User: What surface does this nanobody cover on its target, a LuxR family transcriptional regulator from unclassified Gemmatimonadota?

Target: MDRKAAIRQYKETPRTMGVAVLRNARNGKAFVFAGRDISSLINRNQAQLRLKGHSNRVLQEEWNTMGQECFTFEVVDTLTPPADAPAYDPTEDLKALEALWMEKLAPYEPAGYHRPPRIRG

Starting binder: QVQLVESGGGSVQAGGSLRLSCAASGYTSSPDAPAWFRQAPGKGDERVAVILGRYGRINYADSVKGRFTISQDNAKNTVYLQMNSLKPEDTALYYCASITRRPDNGYLFNWGQGTQVTVSS

Backbone model:
Amino acid sequence: MDRKAAIRQYKETPRTMGVAVLRNARNGKAFVFAGRDISSLINRNQAQLRLKGHSNRVLQEEWNTMGQECFTFEVVDTLTPPADAPAYDPTEDLKALEALWMEKLAPYEPAGYHRPPRIRG
Amino acid sequence: QVQLVESGGGSVQAGGSLRLSCAASGYTSSPDAPAWFRQAPGKGDERVAVILGRYGRINYADSVKGRFTISQDNAKNTVYLQMNSLKPEDTALYYCASITRRPDNGYLFNWGQGTQVTVSS
């Protein structure tokens, strides 16, 4: 597929809101993230890692030393906007879904790439 | 402390129906984002259904849309999952989860231990 055809297909594809997980298959560590365009956010995270500009320092170091082939991205959840609610703001719903997956996966240091929360209960 | 207890699992033929219940007990009010997850052999956890916060928005995994319905009865502090047109691929441990918003804008999570659903061909 040439570059112009790939760009045209991307622009025509509906945007999907959701939650994704980056996993290091070598050690099992995970990095959870969510957004209003999850495919674009996956691409942005991958580009940042390839350019050595990702904001998560431990993840960037492991990407650099272990190699990109150890890492996988997976969309684990999606959020479908309501059909007839143009005033719908997905911010709170996305935060809740992300929090649910953060709790389920517990991707905190040292077992994951996120800093642990300071207050649990 | 909130405790979540699932019931209604069992064995059914493909095409059959089951209704799962998730009863909450303890000192808390209705959950802020009640959800159903499932864990099948050889697959990671999947979020099956959720009722999201402020708008009461219902979201389903694509694999169950049109077949499963989540609902809640606030008077009984119970969340339901009606599962119709069951397929062998729906075989899994089904468990409920909830999020409660804390006064410090954090979250308190509650998880059930799960109920097994087995769908035979």
């Amino acid at each position: 597929m040439d570059r112009k055809a790939a760009i045209r297909q991307y622009k025509e594809t509906p945007r999907t809101m959701g939650v994704a997980v980056l996993r290091n298959a070598r050690n099992g560590k995970a990095f959870v993230f969510a957004g209003r365009d999850i495919s674009s956010l996956i691409n942005r995270n991958q580009a940042q890692l390839r350019l050595k500009g990702h904001s998560n320092r431990v993840l960037q170091e492991e990407w650099n030393t272990m190699g990109q082939e150890c890492f996988t991205f997976e969309v684990v959840d999606t959020l479908t906007p309501p059909a007839d609610a143009p005033a719908y703001d997905p911010t709170e719903d996305l935060k809740a879904l992300e929090a649910l997956w953060m709790e389920k996966l517990a991707p905190y240091e040292p077992a994951g790439y996120h800093r642990p929360p300071r207050i649990r209960g | 402390q909130v405790q979540l207890v699932e019931s209604g699992g069992g064995s059914v033929q493909a095409g059959g129906s089951l209704r799962l219940s998730c009863a909450a007990s303890g000192y808390t009010s209705s959950p802020d984002a009640p959800a159903w997850f499932r864990q099948a052999p050889g697959k990671g956890d999947e979020r099956v259904a959720v009722i999201l916060g402020r708008y009461g928005r219902i979201n389903y995994a694509d694999s169950v849309k049109g077949r499963f319905t989540i609902s809640q009865d606030n008077a009984k502090n119970t969340v339901y999952l009606q599962m119709n047109s069951l397929k062998p691929e729906d075989t899994a441990l089904y468990y409920c989860a909830s999020i409660t918003r804390r006064p410090d804008n954090g979250y308190l999570f509650n998880w059930g231990q799960g109920t097994q659903v087995t769908v035979s061909s």

Model: It covers a helical face bearing the target's L97, L100, W101 and K104, plus the strand and loop from D77 to Y88. The binder's framework and CDR3 lie mainly against the helix, while CDR2 spans helix and loop. All structures and outcomes here are computed, not measured. Numbering is sequential along each chain, without an antibody scheme, and each binder variant is compared with the reference, the best design so far.

User: Binder L52 touches target D93 and L97. Does L52→F make this a better binder?

Model: Yes, the prediction is better, and this becomes the reference. F52 keeps both contacts and adds target L79 and A96, so the ring probably fills the space between loop and helix more fully.

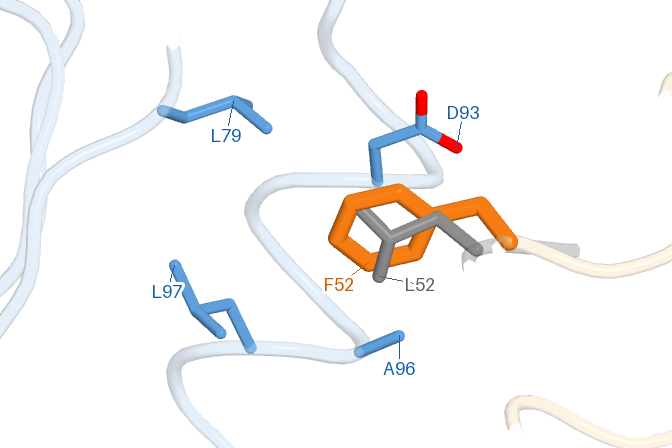
L52→F beside target L79, D93, A96 and L97, with the old side chain gray, the new one orange and target residues blue. These views use one predicted model apiece and draw its polar contacts as dashes; the discussion ignores those that don't recur across predictions.

User: Binder R57 lies against target P82 and Y88 and pairs with D93; binder S29 and G53 have no steady contact. Does S29→G + G53→T + R57→L improve binding, or is it a liability?

Model: It improves predicted binding, and all three carry forward. L57 meets target P81, P82 and Y88, and binder Y55 gains a hydrogen bond to the target's D89 backbone. Leucine plausibly suits those rings, though its effect is not isolated.

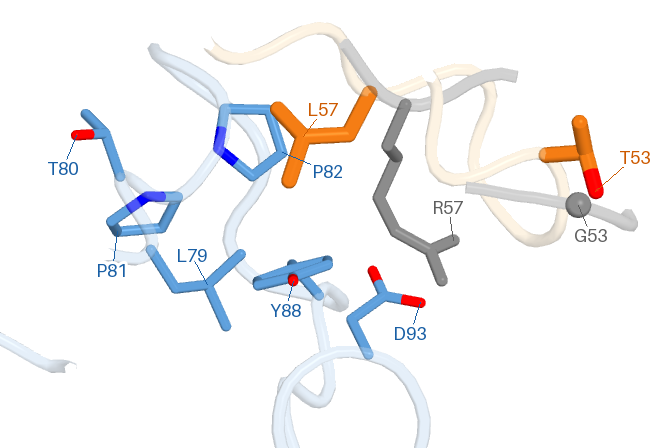
R57→L and G53→T with target L79, T80, P81, P82, Y88 and D93.

User: Binder R54 touches target E92, and L57 rests on those rings. Does R54→S + L57→S make the binder stickier?

Model: No, it is predicted to be less sticky. S54 hydrogen-bonds to target D93, but S57 keeps only target P82. The lost nonpolar contact may outweigh the new bond.

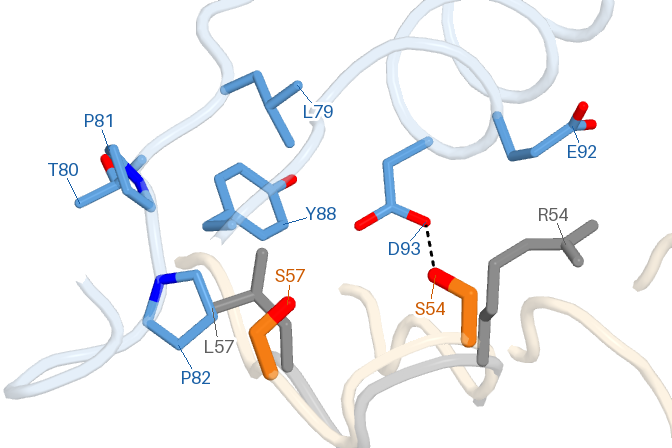
L57→S and R54→S with target L79, T80, P81, P82, Y88, E92 and D93.

User: Binder F52 spans loop and helix, L57 covers the prolines, and D104 pairs with target R120. Determine whether binding rises after F52→I + L57→M + D104→Q.

Model: No, predicted binding falls sharply. The binder cannot be placed reliably, so there are no contacts to show which mutation is responsible.

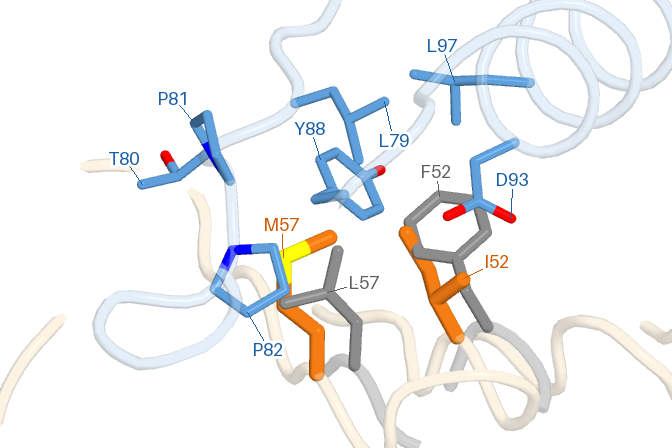
L57→M and F52→I with target L79, T80, P81, P82, Y88, D93 and L97.

User: Neither T28 nor T53 in the binder steadily touches the target. Does T28→I + T53→S improve binding?

Model: No, it is roughly neutral in the model, and the reference stays. Neither replacement engages the target, which likely explains the tolerance.

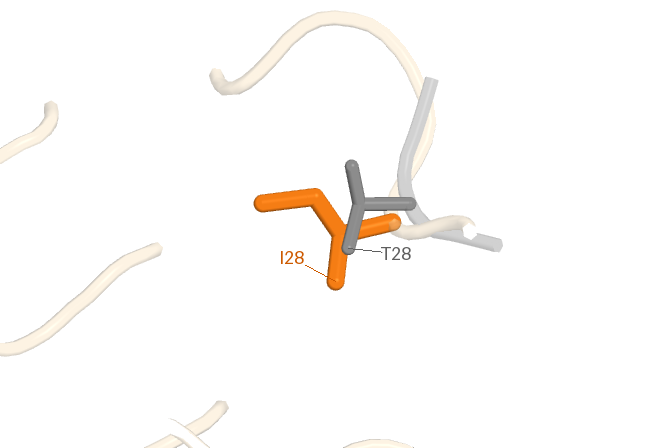
T28→I, with no target residue close enough to draw.

User: Binder L57 contacts target P81, P82 and Y88. After L57→V, does the binder bind more or less avidly?

Model: Apparently neither; computed binding looks unchanged, and leucine stays. V57 keeps target P82 and Y88, which seems sufficient even though the P81 contact and binder Y55's hydrogen bond disappear.

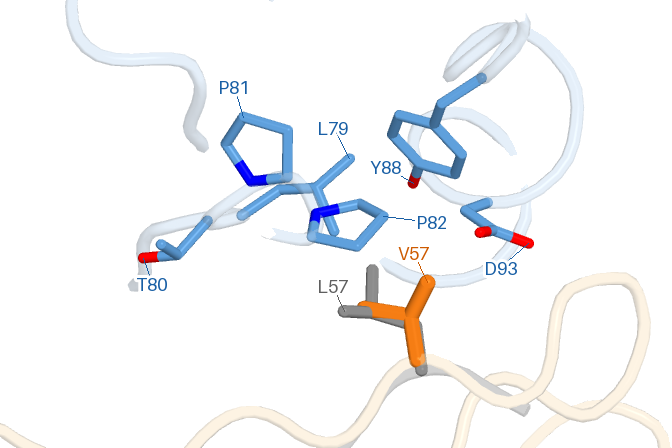
L57→V with target L79, T80, P81, P82, Y88 and D93.

User: Binder N59 hydrogen-bonds to the target's T80 backbone, and binder A97 grazes target L100. Does N59→D + A97→G make a better binder?

Model: No, a far worse one by prediction. D59 keeps the bond, but G97 loses contact, and binder Y55 and L57 lose some loop contacts. A poorly accommodated charge or glycine's flexibility could be responsible.

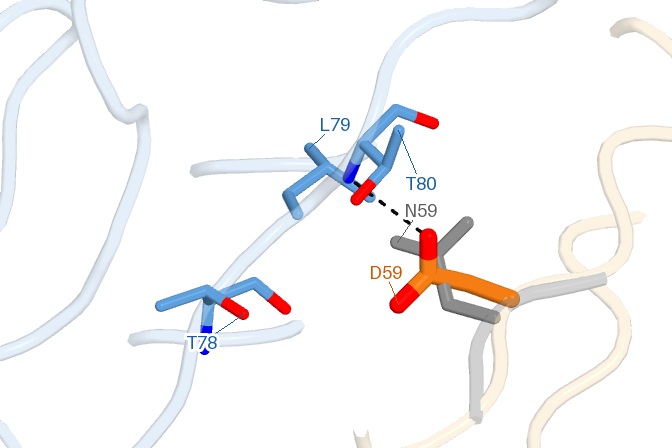
N59→D with target T78, L79 and T80.

User: Binder I99 in CDR3 touches target A96 and L100, while P34 in CDR1 has no steady partner. Is P34→N + I99→V an improvement or a liability?

Model: It improves modelled binding and becomes the reference. V99 touches only target L100, and N34 stays out of contact, so the contacts do not explain the gain.

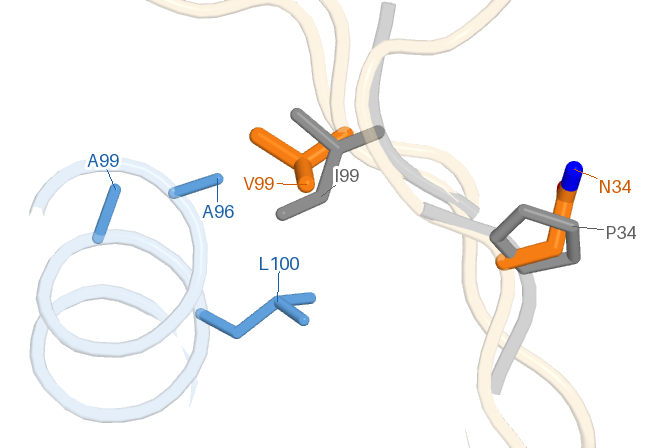
I99→V and P34→N with target A96, A99 and L100.

User: Binder D32 brushes target A96, F52 meets target L79, D93 and L97, and Y55 holds target Y88 and D89. Does D32→F + F52→R + Y55→I make the binder stickier?

Model: No, much less sticky in the prediction. F32 reaches target E92 and A96, and R52 forms a salt bridge with target D93, but it leaves both leucines and I55 disengages. The additions probably cannot replace the two CDR2 rings.

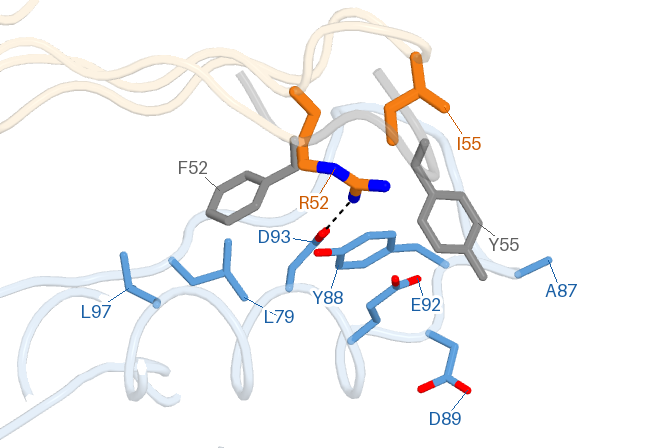
F52→R and Y55→I with target L79, A87, Y88, D89, E92, D93 and L97.

User: Binder Y55 and N59 bond to the target's loop backbone, and F109 covers target A99, L100 and E103. Does binding rise after Y55→R + N59→V + F109→V?

Model: No, computed binding falls. R55 still touches target Y88, but both hydrogen bonds vanish and V109 misses target L100. Any of these losses may contribute.

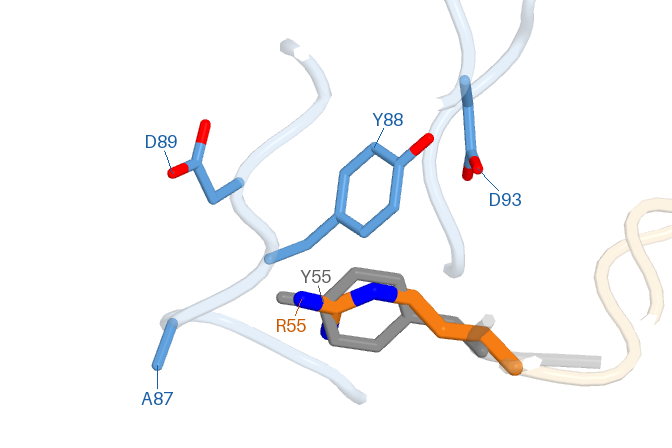
Y55→R with target A87, Y88, D89 and D93.

User: Binder Y55 and L57 share target Y88, and binder D104 now only skims target R120. Does Y55→N + L57→D + D104→N improve binding?

Model: No, it makes predicted binding far worse. N55 hydrogen-bonds to target D93, but D57 puts a negative charge near that same acid, and both leave Y88. Repulsion and lost packing are likely causes.

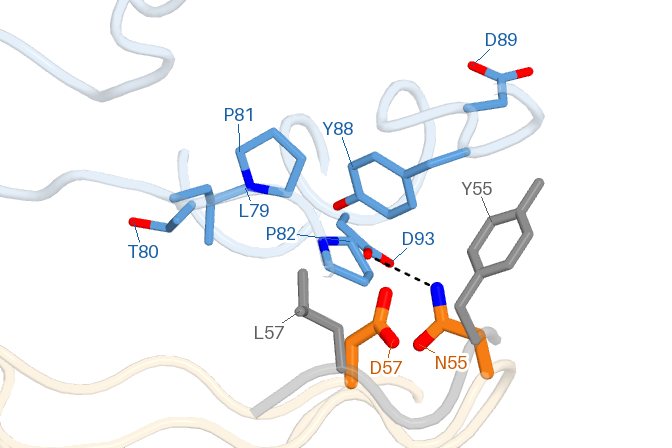
L57→D and Y55→N with target L79, T80, P81, P82, Y88, D89 and D93.

User: Binder N34 has no steady partner, L57 covers the loop's rings, and V99 touches target L100. After N34→M + L57→S + V99→M, is binding more or less avid?

Model: Much less avid, the model suggests. M99 adds target A96, while S57 trades target P81 and Y88 for a bond to D93, and binder N59 shifts its backbone bond from target T80 to T78. A weakened hold on the loop may be part of the cost.

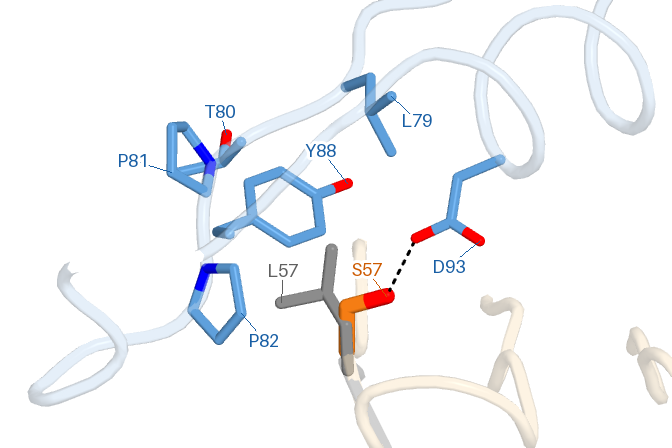
L57→S with target L79, T80, P81, P82, Y88 and D93.

User: Binder R54 touches target E92, A97 grazes target L100, and Y107 meets target A99. Does R54→Q + A97→L + Y107→A make the binder stickier?

Model: No, it is predicted to be about equally sticky, so the reference stands. Q54 retains target E92, binder L97 reaches target L100 and E103, and A107 loses contact. Gains and losses may cancel.

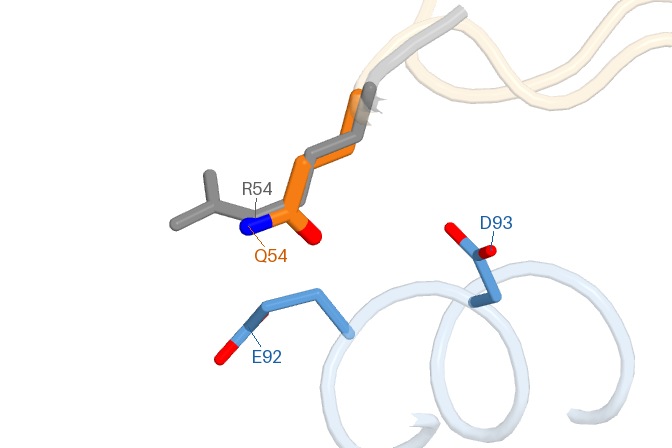
R54→Q with target E92 and D93.

User: Binder D32 brushes target A96, while T28 and I58 lack steady contacts. Determine whether binding rises after T28→I + D32→V + I58→K.

Model: No, it falls in the prediction. V32 still only brushes the target and the other two remain unengaged, leaving the decline unexplained.

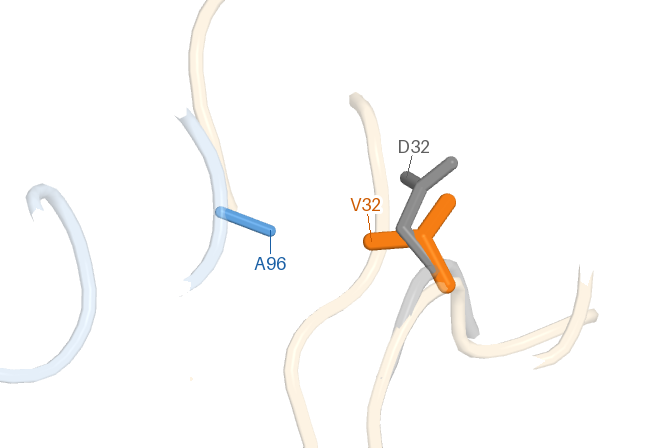
D32→V with target A96.

User: Binder Y55 holds target Y88 and D89, L57 covers the loop's rings, and G106 has no steady contact. Does Y55→W + L57→K + G106→A improve binding?

Model: No, modelled binding is far worse. W55 keeps its predecessor's contacts and adds target A87. K57 leaves target Y88 and bonds to the T80 backbone, while binder R47 loses its bond to target T78. Lysine may suit this nonpolar patch poorly, though the other mutations could also matter.

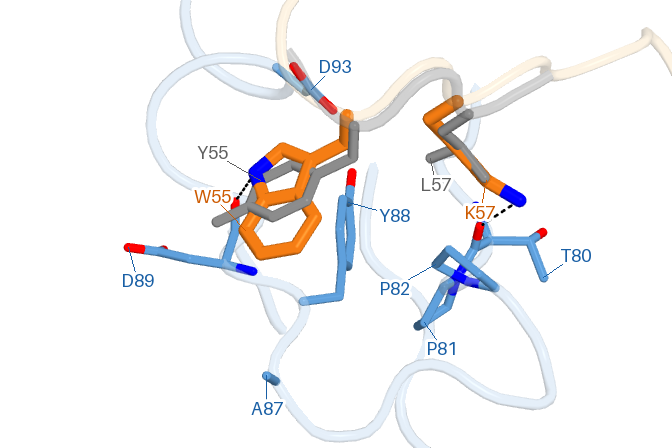
L57→K and Y55→W with target T80, P81, P82, A87, Y88, D89 and D93.

User: Binder F52 touches target L79, D93 and L97, while binder Y107 and F109 meet the helix around target A99. Does F52→L + Y107→H + F109→L make a better binder?

Model: No, it is expected to be far worse. L109 keeps its partners and H107 adds target K95, but L52 loses target L97. That fits phenylalanine's earlier advantage at 52, without assigning it the whole drop.

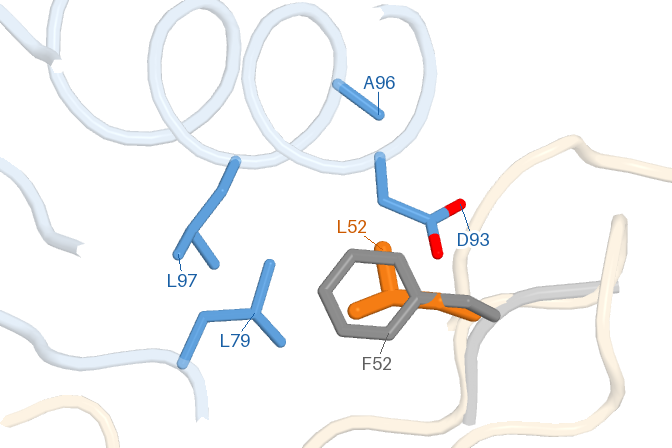
F52→L with target L79, D93, A96 and L97.

User: Binder R101 forms a salt bridge with target E92 but sits near the target's positive K95. After R101→A, is binding more or less avid?

Model: Apparently neither; predicted binding looks unchanged, and arginine stays. A101 has no steady contact, so removing an attraction and a repulsion together may balance out.

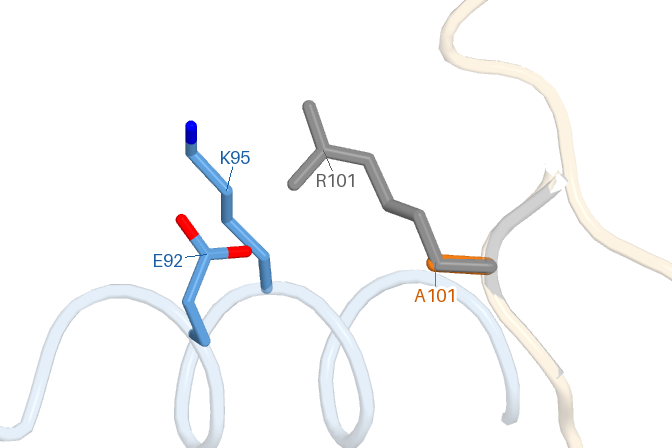
R101→A with target E92 and K95.

User: Which design is best overall?

Model: The one carrying S29→G + P34→N + L52→F + G53→T + R57→L + I99→V. Its interface is confidently modelled, and its predicted binding is far better than the starting design's.

Final binder: QVQLVESGGGSVQAGGSLRLSCAASGYTGSPDANAWFRQAPGKGDERVAVIFTRYGLINYADSVKGRFTISQDNAKNTVYLQMNSLKPEDTALYYCASVTRRPDNGYLFNWGQGTQVTVSS

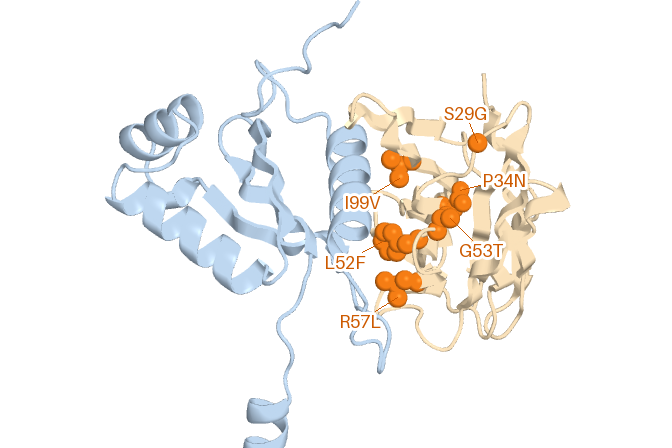
The final complex, with the target pale blue, the binder pale orange and side chains that differ from the start as orange spheres.

User: What does this target want from a binder?

Model: The predictions favor nonpolar packing from CDR2: phenylalanine at binder 52 against target L79 and L97, and leucine or valine at binder 57 against target P82 and Y88. They also favor keeping binder Y55 and N59 along the loop, and V99 and F109 over target L100, although that evidence comes from combined mutations.

The binder's framework supplies the rest, with F37, Y95 and W111 on the helix, D45 paired with target K104, and R47 with target D77. No variant tests those positions.

The predictions discourage removing the ring at binder 52 or placing serine or a charge at 57. New polar bonds to target D93 do not rescue variants that give up the surrounding packing.